Researcher: Which surface does this minibinder cover on its target, the probable bacterial ribonuclease FitB?

The target sequence is MYLLDTNIISELKKLDSGKIHPQVQRWAYSINLMQTKVSVVSITEIRTGILSLARKDQAQAASLDNWFTNRLLPAYRTRTLSVDTEVALICAQLHIPAKRPINDAYIAATAIAHNLTLVTRNVRDFQGLPLMLENPFE

The starting binder sequence is SLSDKEYARKFKRLDKELKAALKKVEKSNGDEAYMNEAQAVMTQIKDVGREAPVLKKEFEKAIRLFFKVFF

In silico complex, binder last:
């Protein structure tokens, strides 16, 4: 069972156009997509990125918003994980001894709480935490 | 093992099943039972793609369609 970090979700979208990184494509071919989950934090990050882009390139933002609203959200309707009290308590521990970016902490805490392998490009950001990590770019 | 022609026929049948399953996923707006059905068919297609590299182009088209519905 996998929790997909935001950068992995963005990369998997590229499979349709053929612009996906070859090693991520190989990884995507090897997995069962029904065993993948996403965090509500990643939903926020993607939506924030689309809203920010709309200020610069409305046409591209509208295309991404169509994908987000009509494909991503429905496909993950039952596989989007919320931040509940258990996740919040784990997230708090991850700021000790050193505070880390809040979104990364919530994503890692979600993976820990649900015993999921965190799939991310940025494995160094999560090194030393009590979770399984996978980087499909390597 | 099967010949390339036999794998091509198996792939064609599975591709038809995949497209039918994906329509159910779209019409139901991502119903989990239909998504599991489509994934099960895609798993069989992946097995054919592993056993018959000559079908690489057809396999890649099928998996891109699958991802378009799931992503």
């Amino acid at each position: 069972m996998y929790l997909l970090d935001t950068n992995i979700i963005s990369e998997l979208k590229k499979l349709d156009s053929g612009k996906i990184h070859p090693q991520v494509q190989r990884w995507a071919y090897s997995i069962n997509l029904m065993q993948t989950k996403v965090s509500v934090v990643s939903i926020t990050e993607i939506r924030t990125g689309i809203l920010s882009l709309a200020r610069k390139d409305q046409a591209q933002a509208a295309s991404l918003d169509n994908w987000f609203t009509n494909r991503l959200l429905p496909a993950y309707r039952t596989r989007t994980l919320s931040v509940d009290t258990e996740v919040a308590l784990i997230c708090a521990q991850l700021h000790i001894p050193a505070k880390r970016p809040i979104n990364d902490a919530y994503i890692a805490a979600t993976a820990i709480a649900h015993n999921l392998t965190l799939v991310t490009r940025n494995v160094r950001d999560f090194q030393g935490l009590p979770l399984m990590l996978e980087n499909p770019f390597e | 093992s099967l010949s390339d022609k036999e794998y091509a026929r198996k792939f064609k049948r599975l591709d038809k099943e995949l497209k039918a399953a994906l329509k159910k996923v779209e019409k139901s707006n991502g119903d989990e039972a239909y998504m599991n059905e489509a994934q099960a068919v895609m798993t069989q297609i992946k097995d054919v793609g592993r056993e018959a590299p000559v079908l690489k182009k057809e396999f890649e088209k099928a998996i891109r369609l699958f991802f378009k519905v799931f992503f």

Modeller: It covers a patch of helices and adjoining loops, where hydrophobic side chains lie among polar groups. The binder meets it with its second and third helices, a loop and its C-terminal residue. Every structure here is computed, and every statement about binding rests on a predicted score for the interface, not a measurement. Each step is compared with the baseline, the best design up to that point.

Researcher: What happens with Lys46 to Gln, in the binder's second helix?

Modeller: It scores far above the start and becomes the baseline. Both side chains hydrogen-bond to the backbone of target Tyr29 and Ile31, though glutamine gives up lysine's packing against Tyr29. Elsewhere, binder Glu32 and Gln39 gain hydrogen bonds while binder Asn29 loses one. A neutral amide may suit this backbone better than a charge, which is costly to shield from water.

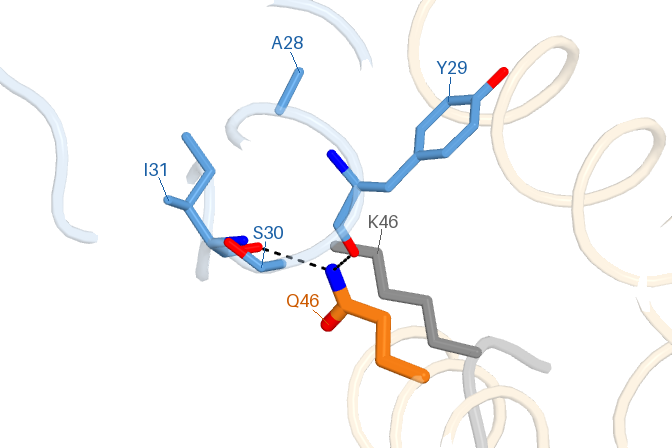
Binder Lys46 to Gln near target Tyr29 and Ile31, with the old side chain gray, the new one orange and target residues blue. Throughout, dashed lines are the polar contacts of just the one model drawn; only those that persist from model to model count as bonds in the text.

Researcher: And Gln46 to Asn?

Modeller: That ranks far lower. Asparagine keeps the amide but is a carbon shorter, and it only grazes target Tyr29, with the backbone hydrogen bonds gone. It probably cannot reach them.

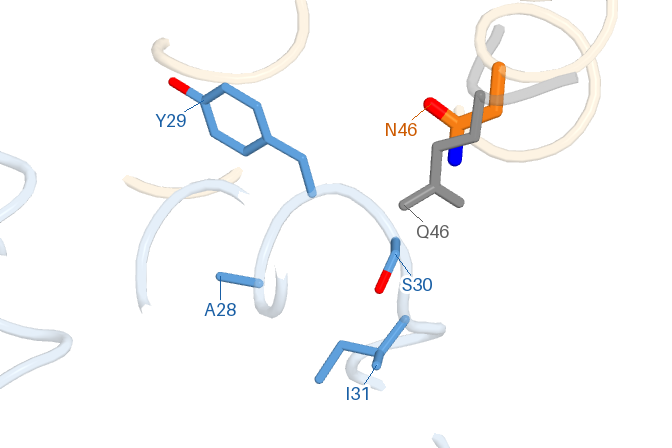
Binder Gln46 to Asn beside target Tyr29 and Ile31.

Researcher: How does Gln46 to Arg fare?

Modeller: It underperforms by a wide margin in silico, so glutamine stays. Arginine keeps the bonds to target Tyr29 and Ile31 and adds packing against Tyr29 and Ser30, so its own contacts don't explain the drop. Its charge or bulk may unsettle the interface: binder Gln39 loses its bond to the backbone of target Met34.

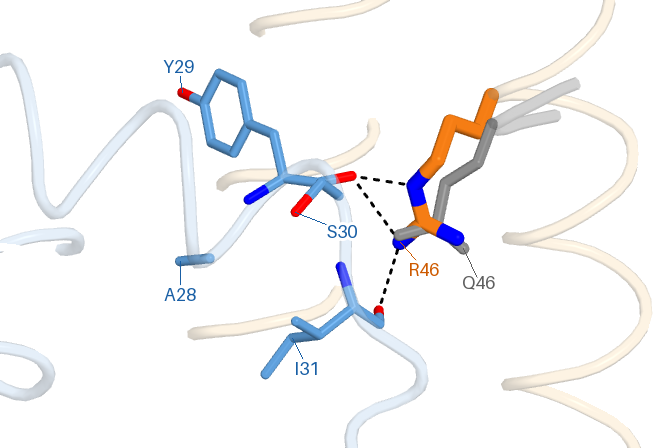
Binder Gln46 to Arg with target Tyr29, Ser30 and Ile31.

Researcher: What about Arg64 to Trp, in the binder's third helix?

Modeller: This substitution is predicted to diminish binding and is dropped. In the baseline, arginine hydrogen-bonds to the backbone of target Leu15 and Asp16, whereas tryptophan simply rests against Leu15. That packing apparently fails to replace the polar links.

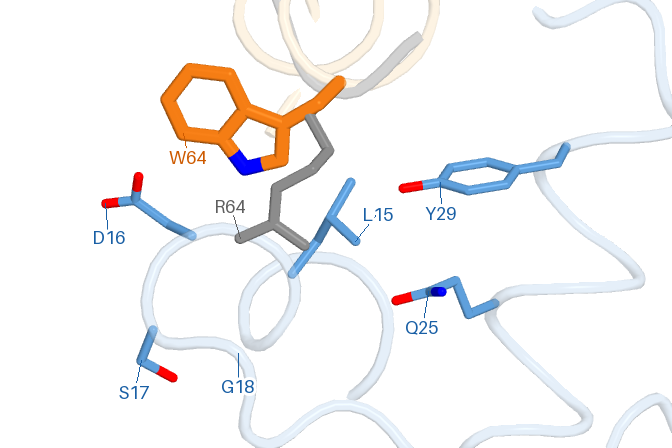
Binder Arg64 to Trp near target Leu15 and Asp16.

Researcher: And Phe71 to Leu, at the binder's C terminus?

Modeller: It ranks about level, leaving the baseline unchanged. Phenylalanine lies against target Ile9, Leu12, Lys13, Leu33 and Tyr76. Leucine retains only Leu12 of these, along with the backbone hydrogen bond to target Trp67. A smaller hydrophobic side chain seems sufficient here.

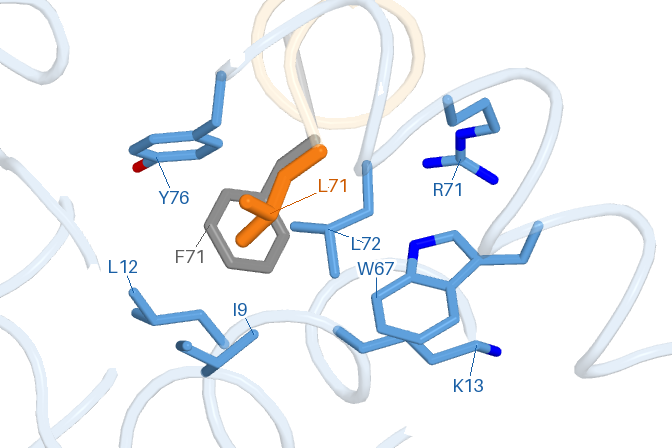
Binder Phe71 to Leu among target Ile9, Leu12, Trp67 and Tyr76.

Researcher: What does Gln39 to Phe do in the binder's second helix?

Modeller: The result is expected to be a much weaker binder. Glutamine fits against target Asn32 and Met34 and hydrogen-bonds to the backbone of Leu33 and Met34. The ring still touches Met34 but cannot form those bonds, which likely accounts for much of the loss.

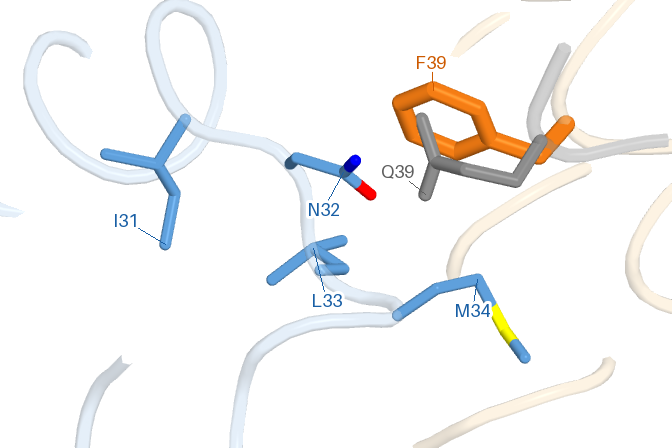
Binder Gln39 to Phe beside target Asn32, Leu33 and Met34.

Researcher: How about Gly30 to His, in the binder loop before that helix?

Modeller: It outperforms the baseline in silico and is carried forward. Histidine preserves glycine's backbone hydrogen bond to target Arg77 and adds a ring that lies against target Pro74 and Ala75. Binder Asn29 also regains its backbone bond to Arg77. Covering surface that glycine leaves open plausibly helps.

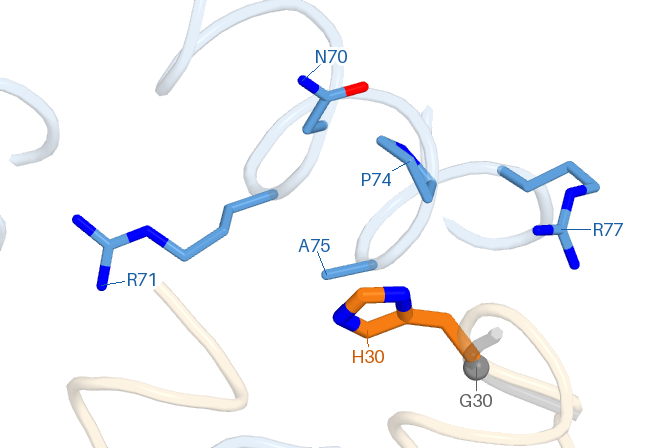
Binder Gly30 to His near target Pro74, Ala75 and Arg77.

Researcher: And His30 to Phe?

Modeller: The two score about alike, so histidine stays. Phenylalanine also covers target Pro74 and Ala75 and reaches target Arg71, but the backbone bond to Arg77 disappears, as do hydrogen bonds from binder Glu32 and Gln39. Extra packing may offset the polar losses.

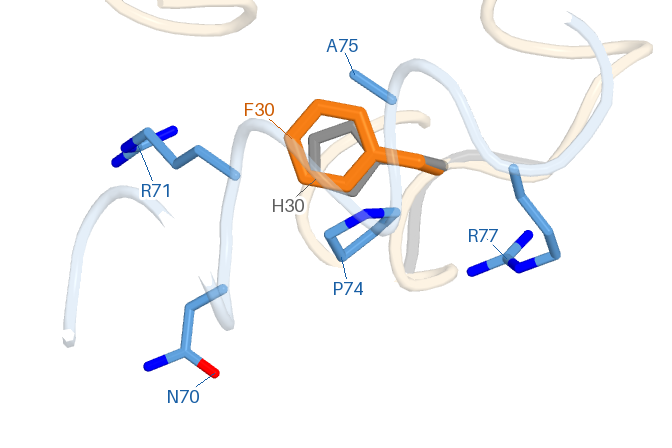
Binder His30 to Phe with target Arg71, Pro74 and Ala75.

Researcher: What comes of binder Phe71 to Ala?

Modeller: It scores below the baseline. The ring sits in a largely hydrophobic pocket that includes target Leu4, Ile9, Leu12 and Tyr76, while alanine makes only glancing contacts and loses the backbone bond to target Trp67. Since leucine is tolerated, the position seems to need some hydrophobic bulk, though not necessarily a ring.

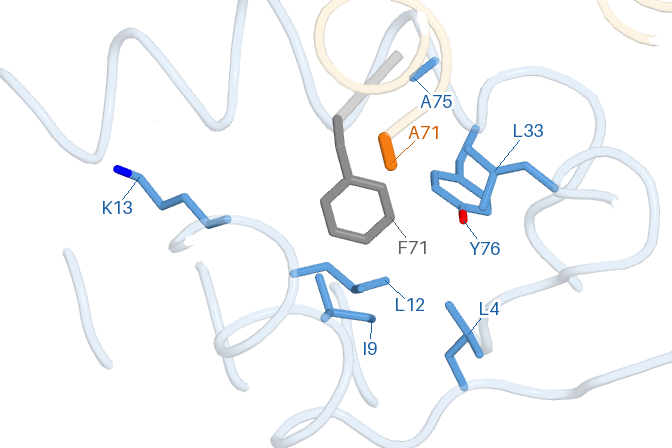
Binder Phe71 to Ala among target Leu4, Ile9, Leu12 and Tyr76.

Researcher: How does Phe70 to Met compare, in the binder's third helix?

Modeller: This step is predicted to boost binding and gives the new baseline. Phenylalanine contacts target Leu33 and Met34, and methionine only Met34, but neighbouring binder Phe71 now reaches target Leu72. A flexible side chain may let the terminus settle better, although the contacts don't establish that.

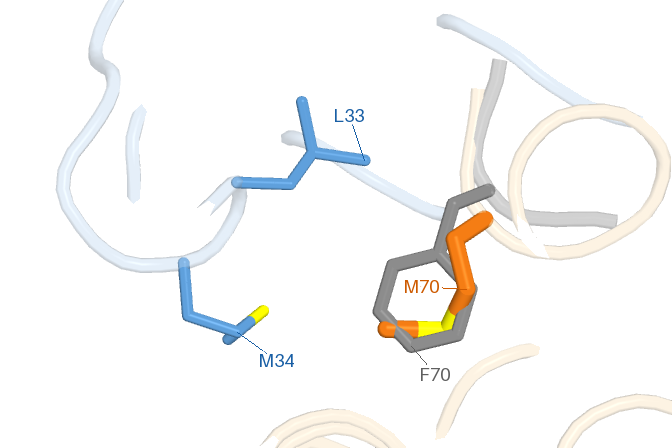
Binder Phe70 to Met beside target Leu33 and Met34.

Researcher: And Glu60 to Leu, in the same helix?

Modeller: Predicted binding hardly moves, and glutamate remains. Either side chain leans on target Tyr29, which suggests that this contact does not depend on the charge.

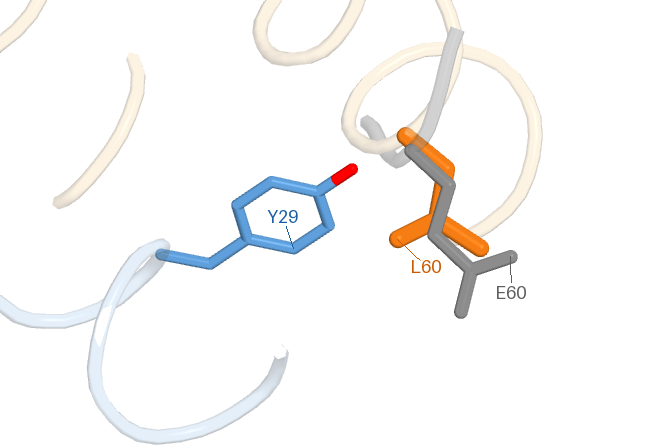
Binder Glu60 to Leu next to target Tyr29.

Researcher: What about binder Gln46 to Glu?

Modeller: It ranks lower. Glutamate has glutamine's length, yet it loses the backbone hydrogen bonds to target Tyr29 and Ile31 and merely brushes them. Its carboxylate cannot donate a hydrogen bond, so the site probably calls for a donor as well as reach.

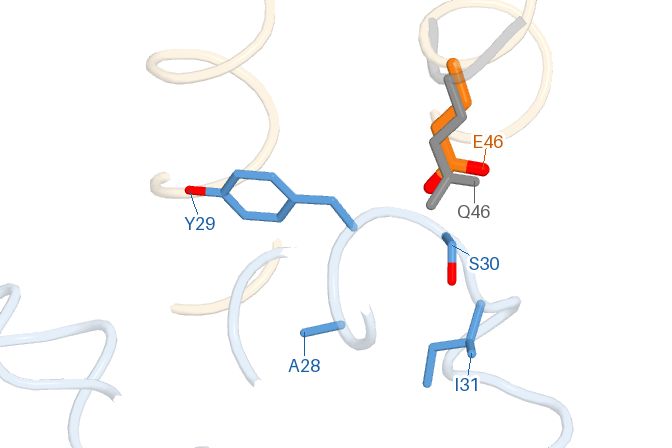
Binder Gln46 to Glu near target Tyr29 and Ile31.

Researcher: What follows from Lys68 to Gln, in the binder's third helix?

Modeller: It scores on a par with the baseline and is not kept. Both residues make a backbone hydrogen bond to target Arg71, a link that should depend little on the side chain.

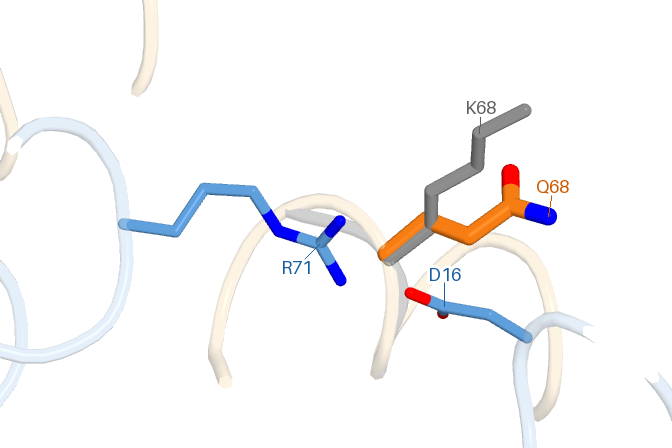
Binder Lys68 to Gln with target Asp16 and Arg71.

Researcher: And Lys68 to Arg?

Modeller: The ranking is again essentially unchanged, so lysine stays. The same backbone bond to target Arg71 persists, and the larger charged group finds no new partner.

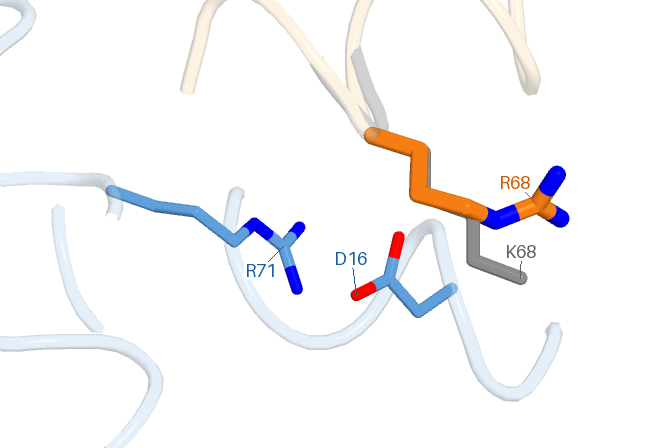
Binder Lys68 to Arg with target Asp16 and Arg71.

Researcher: How does Arg50 to Lys do, in the binder's second helix?

Modeller: It performs about the same in silico, and the baseline holds. Neither side chain has a lasting contact with the target, and the charge is conserved, so the interface presumably sees little difference.

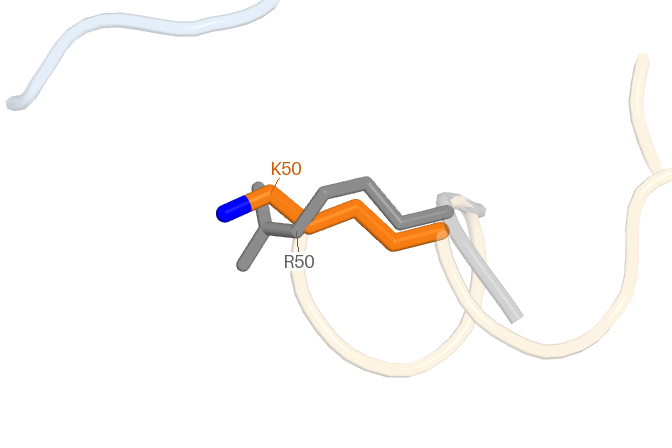
Binder Arg50 to Lys, with no target residue near enough to draw.

Researcher: And Met35 to Leu, in that helix too?

Modeller: It is expected to bind about equally well, and methionine is retained. Both nestle against target Met34 and Ala75, so either hydrophobic chain appears to fit. With leucine, binder Met70 loses its contact with target Met34, at no evident cost.

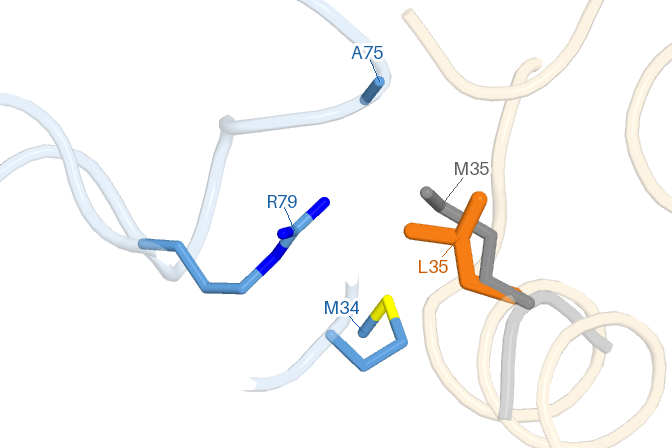
Binder Met35 to Leu beside target Met34 and Ala75.

Researcher: Which design ranks highest overall?

Modeller: The one combining Lys46 to Gln, Gly30 to His and Phe70 to Met. It scores far above the start, and its interface is predicted with confidence.

Its sequence is SLSDKEYARKFKRLDKELKAALKKVEKSNHDEAYMNEAQAVMTQIQDVGREAPVLKKEFEKAIRLFFKVMF

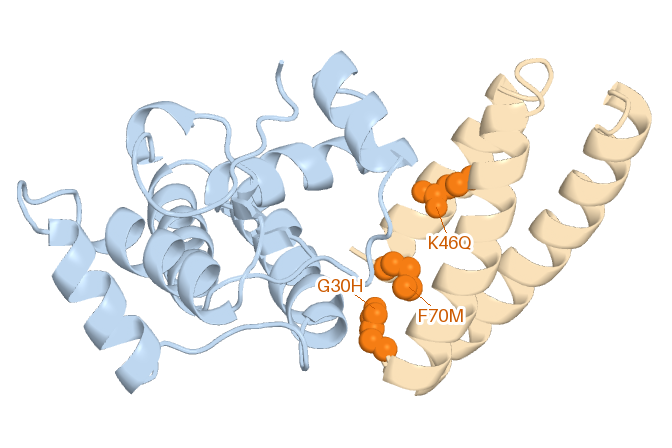
The whole final complex, with the target pale blue, the binder pale orange and the substituted binder side chains His30, Gln46 and Met70 as orange spheres.

Researcher: What does this target want from a binder?

Modeller: The predictions favor glutamines at binder positions 39 and 46, hydrogen-bonding to the target backbone between Tyr29 and Met34. They also favor a ring at position 30 over target Pro74 and Ala75, methionine over phenylalanine at 70, and a sizeable hydrophobic residue at 71. Binder Phe59, Ile63, Phe66 and Phe67 supply further packing around target Tyr29 and Leu33, though no step varies them. Binder positions 35, 50, 60 and 68 tolerate the substitutions tried.

The choices to avoid, by these predictions, are a charged or shorter side chain at binder position 46, phenylalanine at 39, tryptophan at 64 and alanine at 71.